Designing an antibody against a bacterial histidine triad nucleotide-binding protein

A proline on an exposed loop lies at the heart of this site on a bacterial histidine triad nucleotide-binding protein. The binder is an antibody Fv, made of heavy-chain (HC) and light-chain (LC) variable domains. Every structure and change in binding described here is computed by a model, and none is measured.

Target sequence: MCDCIFCKIVKGDIPSPRLYEDENFIVIRDINPLCKVHDLIITKKHIKSVNEIEKEDEKVFASLFTVAKKIAALENMSESGYRVVVNSGKDSGQAVPHFHAHVLGGEDLKGKLQGM

Starting design: VH: QVQLVQSGGEVKKPGASVKVSCKASGYTSTLYYDSWVRQAPGQGLEWMGWIDPKMGNTNYEQKFQGRVTMTTDTSTGTAYMELRSLTSDDTAVYYCARAESLVVSSSSGEPIIVWGQGTTVTVSS VL: DIQLTQSPDSLAVSLGERATINCKSSQSLYYSYYNKNFLAWYQQKPGQPPKLLIYWASRRDSGVPDRFSGSGSGTDFTLTISSLQAEDVAVYYCQQFADSPFTFGGGTKVDIK

Structure prediction before any mutation:
């Protein structure tokens, strides 16, 4: 859906300063963070979920974790550690039907973020 | 503590251009966008556009498309708004405003939106 | 474009009394993912830039007195000054951040009766 909130953010119709951008992704901070650092890696292409990834989309995702690594460095979490989470579908808690990965850290996460 | 300091007022003739600067001091965050807003004498606030200085993305209000250019000089921390083909209808106070990401917590006590002092542009024949 | 209609255009209120300002949006400003309404309120005194009072419709900015409160959701929003002080004489504006262009309401002038 081109009308989802992440599509609007990718198009620049809703301002959200971009921590990072390349040809395939933008990265923004979540306005409702679950921990000290909560960033979202969002595909520029509207791909609804992991289940909607097609063969031709594989090159989009080739750099997902190198982007996450760059984001962790920018947030000063390379040494302390971080969690990368992708939710797919209702039971995972995916609230926006547009692929996004969470980068979480900046504090001790062990035993936290239940229901993420 | 963030302060936005704008360039001084200007008097211009119709058809000229004006370039207003907005320099941030005391600011270390890289996650923000700058907006430009104007106010004609005795009138309300009119949004002109915004720029993401890190990525260079811009979004302009339709009436200013083709006449406005917003830029940033990252080496000096200065934002610029240039308005071309001025008419008397462009007489206004021009403000820059810096907004942090919508996801930034206000628990730090910093304002979410900081405004410059304004720059008066007078267009007279 | 989202249009914001403020009412009234002006009002006069006795010191210590309640002032109520309304802002009505042509479209919903609510995003369920964030559980937030993308609306802000500003105060502007003569010769000064606008000053942020309220964001996300109801969250008071740091240093803003408790007498200022924001309420509402979706399309209907209210700024309330519970006990008007002399320093509250100003023009008040709402602004939406839900969709570009990020329009302002027309303003409401508040005076002492």
């Amino acid at each position: 859906m081109c009308d989802c909130i992440f599509c609007k953010i990718v198009k620049g119709d809703i301002p959200s300063p971009r921590l990072y951008e390349d040809e395939n992704f933008i990265v923004i901070r979540d306005i409702n963070p679950l921990c000290k650092v909560h960033d979202l890696i969002i595909t520029k292409k509207h791909i609804k979920s992991v289940n909607e990834i097609e063969k031709e989309d594989e090159k989009v995702f080739a750099s997902l974790f190198t982007v996450a690594k760059k984001i962790a460095a920018l947030e000063n979490m390379s040494e302390s550690g971080y969690r990368v989470v992708v939710n797919s579908g209702k039971d995972s808690g995916q609230a926006v039907p547009h692929f996004h990965a969470h980068v979480l850290g900046g504090e001790d996460l062990k035993g936290k973020l239940q229901g993420m | 503590q963030v302060q936005l300091v704008q360039s001084g007022g200007e008097v211009k003739k119709p058809g000229a251009s004006v370039k207003v600067s907005c320099k941030a001091s005391g600011y270390t965050s890289t996650l923000y966008y700058d907006s430009w807003v104007r106010q004609a004498p005795g009138q309300g606030l009119e949004w002109m556009g915004w720029i993401d200085p890190k990525m260079g993305n811009t979004n302009y209000e339709q009436k200013f498309q083709g006449r406005v250019t917003m830029t940033t000089d990252t080496s000096t921390g200065t934002a610029y708004m240039e308005l071309r083909s001025l008419t008397s209808d462009d007489t206004a106070v021009y403000y820059c405003a810096r907004a942090e990401s919508l996801v930034v917590s206000s628990s730090s006590g910093e304002p979410i939106i900081v405004w410059g002092q304004g720059t008066t542009v007078t267009v007279s024949s | 474009d989202i249009q914001l209609t403020q009412s009234p255009d002006s009002l006069a209120v006795s010191l210590g009394e309640r002032a109520t300002i309304n802002c009505k949006s042509s479209q919903s400003l609510y995003y369920s993912y964030y559980n937030k309404n993308f609306l802000a309120w500003y105060q502007q005194k003569p010769g000064q830039p606008p000053k942020l009072l309220i964001y996300w419709a109801s969250r008071r900015d740091s240093g803003v007195p408790d007498r200022f409160s924001g309420s509402g959701s979706g399309t209907d929003f209210t700024l309330t000054i519970s006990s008007l002080q002399a320093e509250d004489v100003a023009v008040y504006y709402c602004q939406q951040f839900a969709d570009s262009p990020f329009t302002f309401g027309g303003g409401t002038k508040v005076d002492i009766k």

Numbering is sequential along each chain, rather than by an antibody convention. Antibody residues carry HC or LC, and all others belong to the target. That proline, P15, starts out against HC Y33, HC W50 and LC F102. The starting design is the current lead until another surpasses it.

1. What happens with LC D99A/S100Y in CDR-L3? LC D99 sits near the like-charged D13, while LC S100 rests against D13 and shares a backbone hydrogen bond with it. The design is less likely to bind, by the model. It has no reliable pose, so the cause is uncertain, though tyrosine may be too bulky for so close an approach.

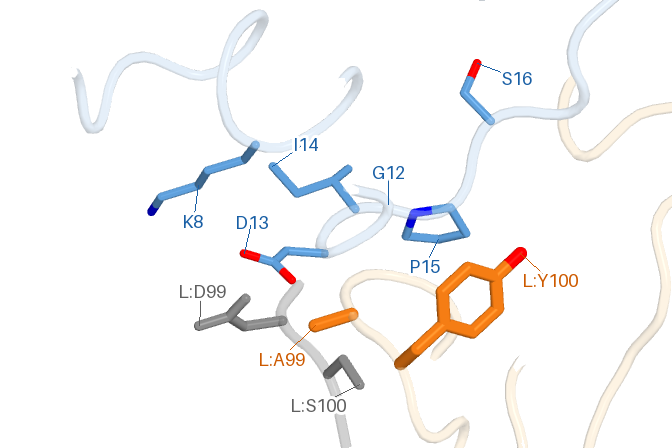
LC D99A/S100Y near K8, D13 and P15, with old side chains gray, new ones orange and target residues blue. The close-ups each come from a single predicted structure, whose polar contacts are dashed; the text counts only contacts that most of the models share.

2. How does HC M55Y/V104G with LC S100G fare? HC M55 in CDR-H2 lies against R18 and Y20, HC V104 in CDR-H3 has no lasting contact, and LC S100 meets D13. The predicted effect is positive, making this the current lead. HC Y55 lies along Y20 and E21, and LC G100 keeps the backbone bond to D13. Elsewhere, LC D99 forms a salt bridge with K8 and HC N57 bonds to R18, while HC S101 leaves P17. A ring may suit the target's strand, but no single replacement can take the credit.

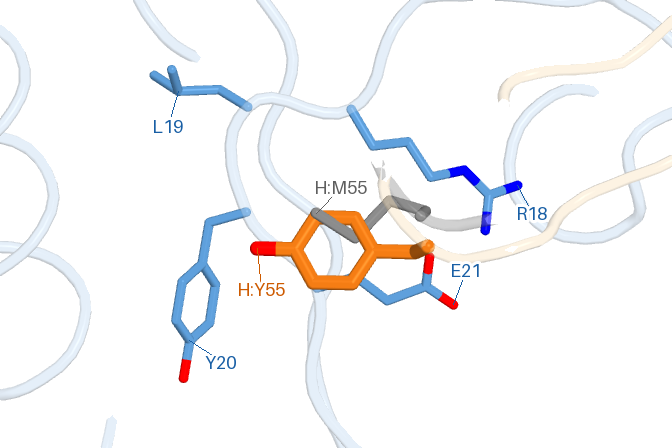
HC M55Y beside R18, Y20 and E21.

3. What about HC G104K with LC Y33K/F102I? HC G104 makes no regular contact, and LC F102 covers I14 and P15. LC Y33 in CDR-L1 nestles among F6, L40, A95, V96 and H102 and hydrogen-bonds to D30. By the model, this design is far less likely to bind. No dependable pose emerges. Putting lysine into a largely nonpolar pocket is a plausible cause, though the other replacements may contribute.

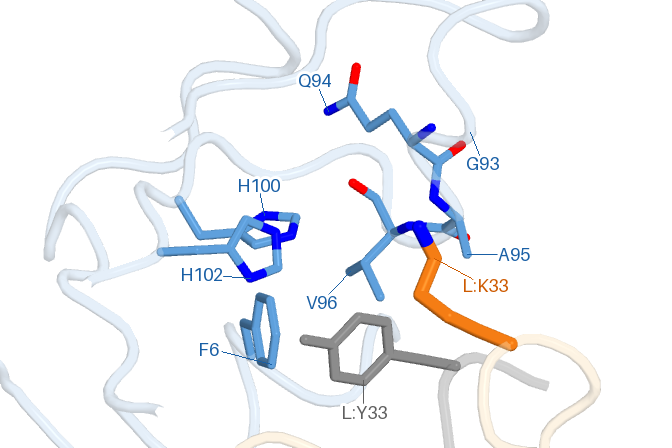
LC Y33K, overlaid on the earlier design's pose, near F6, A95, V96 and H102.

4. What does LC F97V do? This CDR-L3 phenylalanine only grazes I14. The predicted effect is strongly negative. Valine grazes I14 too, and HC N57 loses its bond to R18, which hardly explains so large a change. Perhaps the ring supports the antibody's own loops.

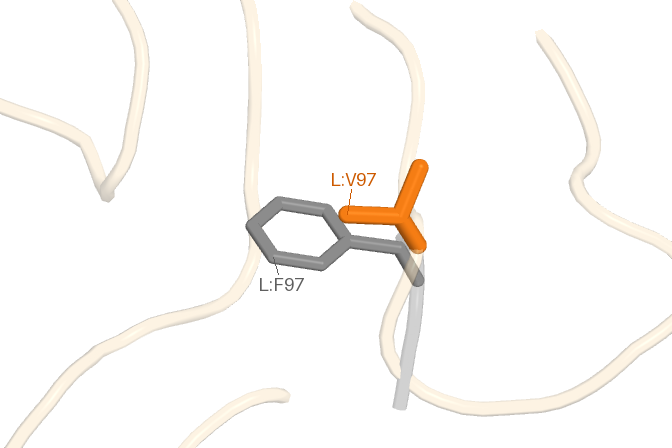
LC F97V, with no target residue close enough to be drawn.

5. How does the interface respond to LC K36S? This CDR-L1 lysine lies against I31 and hydrogen-bonds to N32. The model makes binding less likely. Serine only brushes N32, and HC W50 loses a bond to the G12 backbone, although HC L102 gains contact with S16 and I31. Lysine probably fits because it offers both a long nonpolar stem and a polar tip.

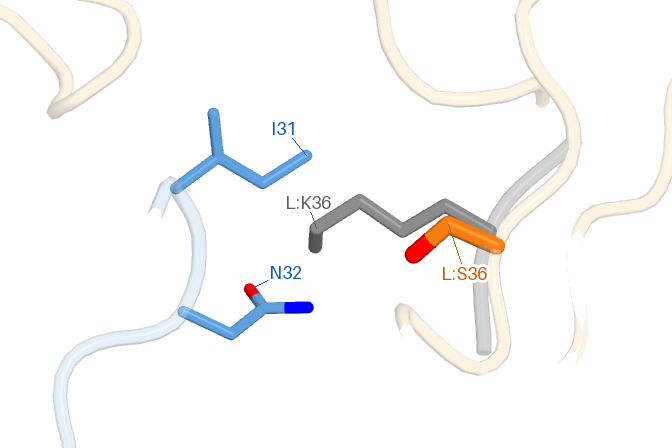
LC K36S beside I31 and N32.

6. What comes of HC W50Y/P111A? HC W50 in CDR-H2 touches G12 and P15 and bonds to the G12 backbone, while HC P111 in CDR-H3 has no stable contact. This design is more likely to bind, by the model, and becomes the current lead. HC Y50 preserves tryptophan's contacts. HC K54 settles against L19, HC Y55 bonds to the E21 backbone and HC N59 to D13, while the K8 salt bridge and the HC N57 bond to R18 disappear. The smaller ring may seat CDR-H2 better, or alanine may relax CDR-H3.

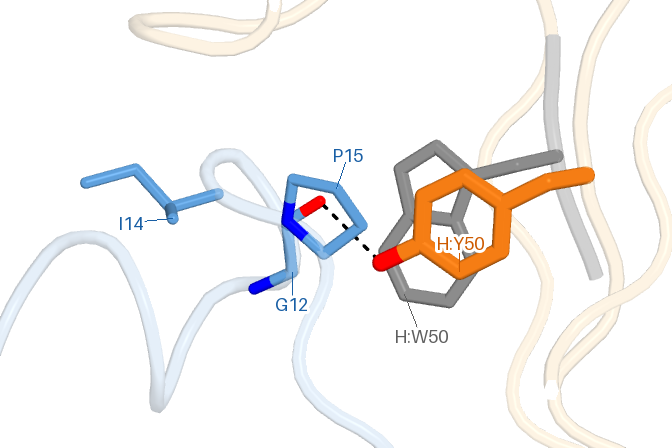
HC W50Y beside G12, I14 and P15.

7. Where does LC F102L take us? In the current lead, this CDR-L3 ring spans D13, I14 and P15. The predicted effect is positive, and the replacement is carried forward. Leucine touches only P15, and LC D99 recovers its salt bridge with K8. Contacts also lapse between HC N59 and D13 and between LC F97 and P15, and HC Y50 lies less closely on G12. A smaller nonpolar side chain may let the loop settle more favorably, even while touching less.

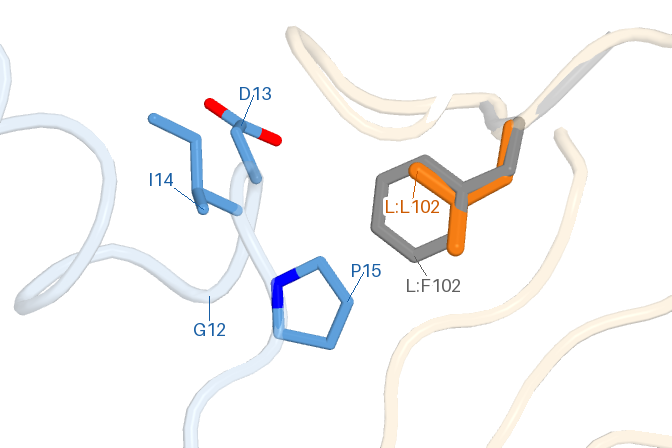
LC F102L beside D13, I14 and P15.

8. What follows from HC Y33Q/Y50L with LC G100Q? HC Y33 in CDR-H1 covers P15 and P17, HC Y50 touches P15 and bonds to G12, and LC G100 bonds to the D13 backbone. Binding is much less likely, by the model. HC Q33 keeps both prolines and bonds to the S16 backbone, and LC Q100 adds a bond to D13. However, HC L50 cannot bond to G12, and LC D99 loses K8. The new hydrogen bonds apparently do not make up for these losses and the missing rings.

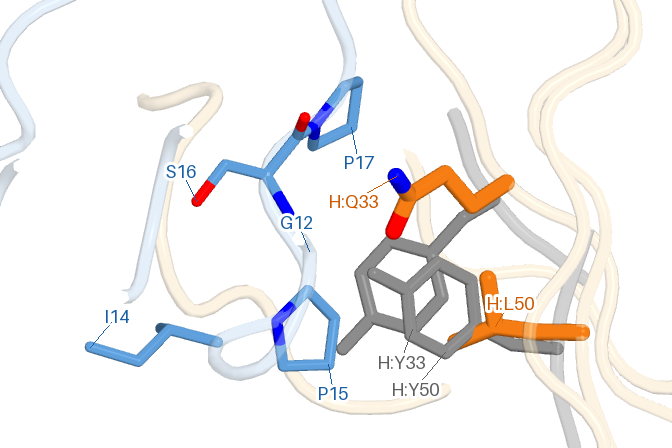
HC Y33Q/Y50L near G12, P15, S16 and P17.

9. How about HC S106R with LC A98R/D99Y? HC S106 in CDR-H3 rests on C35 and K36, LC A98 skims K8, D13 and I14, and LC D99 pairs with K8. The predicted effect is heavily negative. The model cannot place the antibody with confidence. Removing an acid and adding arginines near the target's lysines may cause repulsion, and the added bulk may crowd the interface.

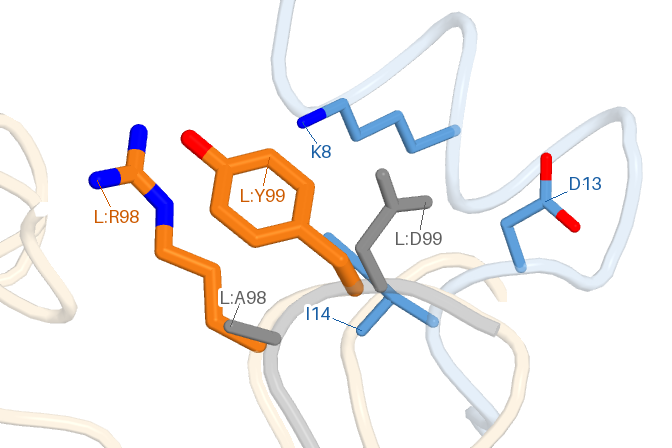
LC A98R/D99Y, overlaid on the earlier design's pose, near K8, D13 and I14.

10. What does HC K54Y/Y55S/S106Q bring? HC K54 lies on L19 and bonds to its backbone, HC Y55 covers Y20 and E21, and HC S106 meets C35 and K36. The model finds this design far less likely to bind. HC Y54 touches R18 and L19 without the bond, HC S55 reaches only R18, and HC Q106 has no persistent contact. A looser hold on the strand probably contributes.

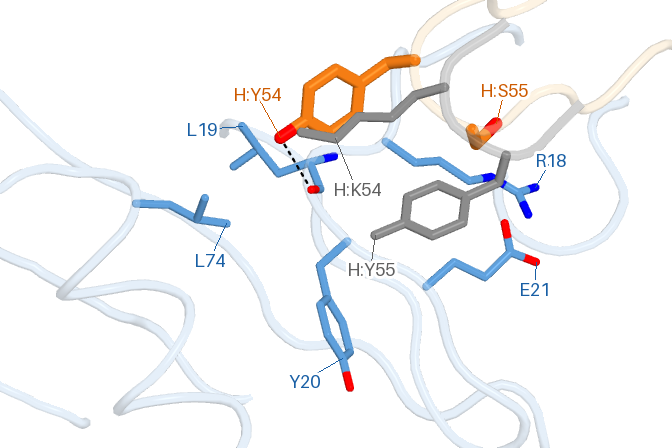
HC K54Y/Y55S beside R18, L19, Y20 and E21.

11. What is the effect of HC Y50L/G109I? HC Y50 engages G12 and P15, while HC G109 in CDR-H3 has no lasting contact. The prediction is negative. HC L50 keeps P15 but loses the G12 bond, and HC I109 gains nothing. As in design 8, the missing hydrogen-bond donor is a suspect, though the leucine is again not tested alone.

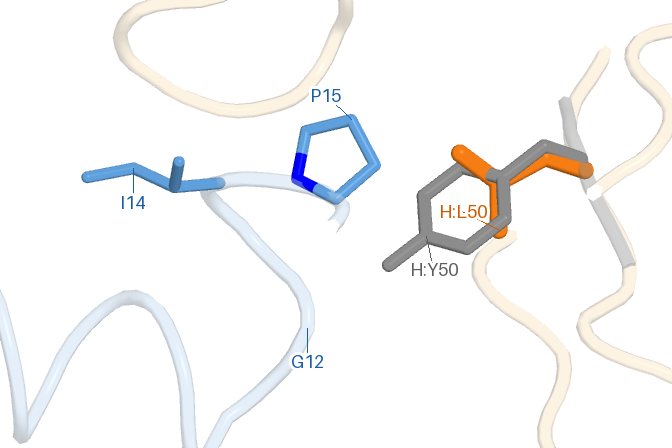
HC Y50L beside G12, I14 and P15.

12. How does HC Y33H compare? The tyrosine lies across both P15 and P17. With histidine the design is less likely to bind, by the model. The new ring touches only P15, and HC L31 also loses P17. Prolines stack well against aromatic faces, and tyrosine's larger ring probably covers this pair better.

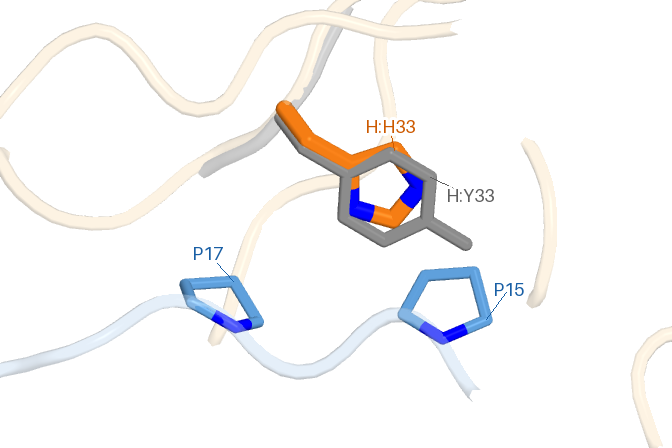
HC Y33H beside P15 and P17.

13. What results from HC Y50R with LC Y31N? HC Y50 meets G12 and P15, while LC Y31 in CDR-L1 lies on I5 and I14 and hydrogen-bonds to K8. The predicted effect is sharply negative. No trustworthy pose is found, but both replacements put strongly polar groups where rings covered nonpolar surface, which may be the reason.

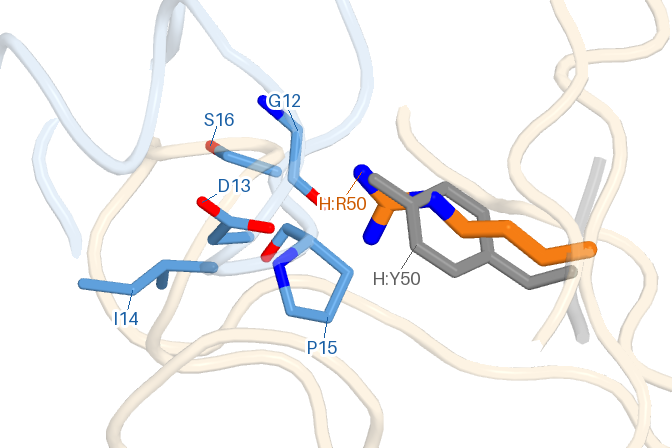
HC Y50R, overlaid on the earlier design's pose, near G12, D13 and P15.

14. And HC S106T/S107D with LC D99L? HC S106 touches C35 and K36, HC S107 has no regular contact, and LC D99 pairs with K8 while sitting near D13. By the model, binding is less likely. Neither new HC residue holds on to the target, LC L99 touches K8 and D13 without a salt bridge, and LC F38 loses I14. Relieving the repulsion from D13 seems not to offset these losses.

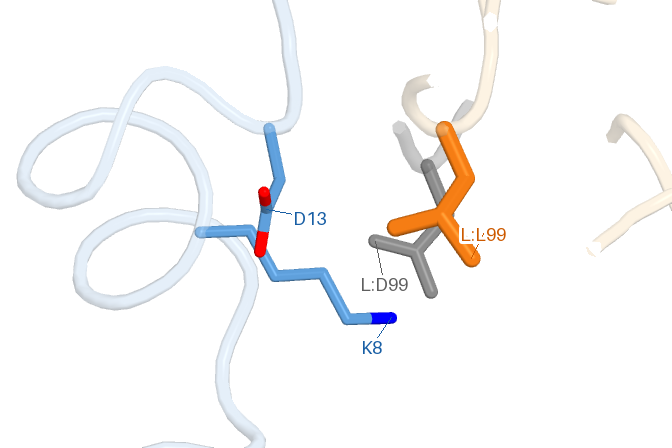
LC D99L beside K8 and D13.

The best overall is design 7, which carries HC W50Y/M55Y/V104G/P111A and LC S100G/F102L. Its modelled interface is confident, and it is predicted to be far more likely to bind than the starting design.

Final design: VH: QVQLVQSGGEVKKPGASVKVSCKASGYTSTLYYDSWVRQAPGQGLEWMGYIDPKYGNTNYEQKFQGRVTMTTDTSTGTAYMELRSLTSDDTAVYYCARAESLVGSSSSGEAIIVWGQGTTVTVSS VL: DIQLTQSPDSLAVSLGERATINCKSSQSLYYSYYNKNFLAWYQQKPGQPPKLLIYWASRRDSGVPDRFSGSGSGTDFTLTISSLQAEDVAVYYCQQFADGPLTFGGGTKVDIK

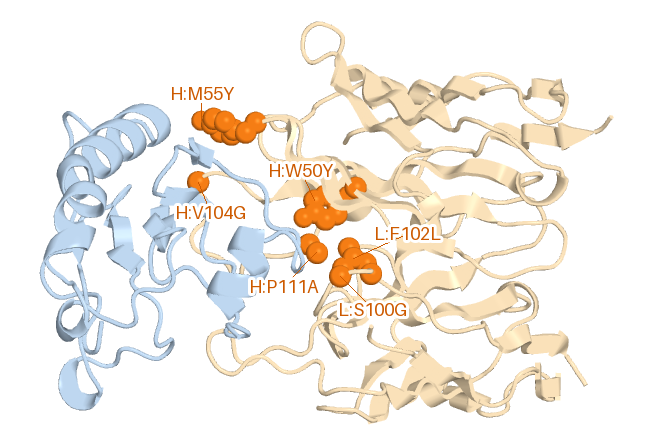
The final complex, with the target pale blue, the antibody pale orange and side chains that differ from the start shown as orange spheres.

What does this target want from a binder? The predictions favor tyrosines on its nonpolar patches: HC Y33 across P15 and P17, HC Y50 on P15 with a bond to G12, HC Y55 along Y20 and E21, LC Y31 on I5 and I14, and LC Y33 in the pocket by F6 and V96. Only the first of these is tested alone. Single replacements also support leucine over phenylalanine at LC 102, a long lysine at LC 36, and phenylalanine at LC 97 despite its scant contact.

With less certainty, the predictions favor an acid at LC 99 facing K8, lysine at HC 54 bonding to L19, and small residues at LC 100 and HC 106. They argue against charged groups on the nonpolar patches, bulk beside D13, arginines near the target's lysines, and giving up a well-placed tyrosine for an extra hydrogen bond.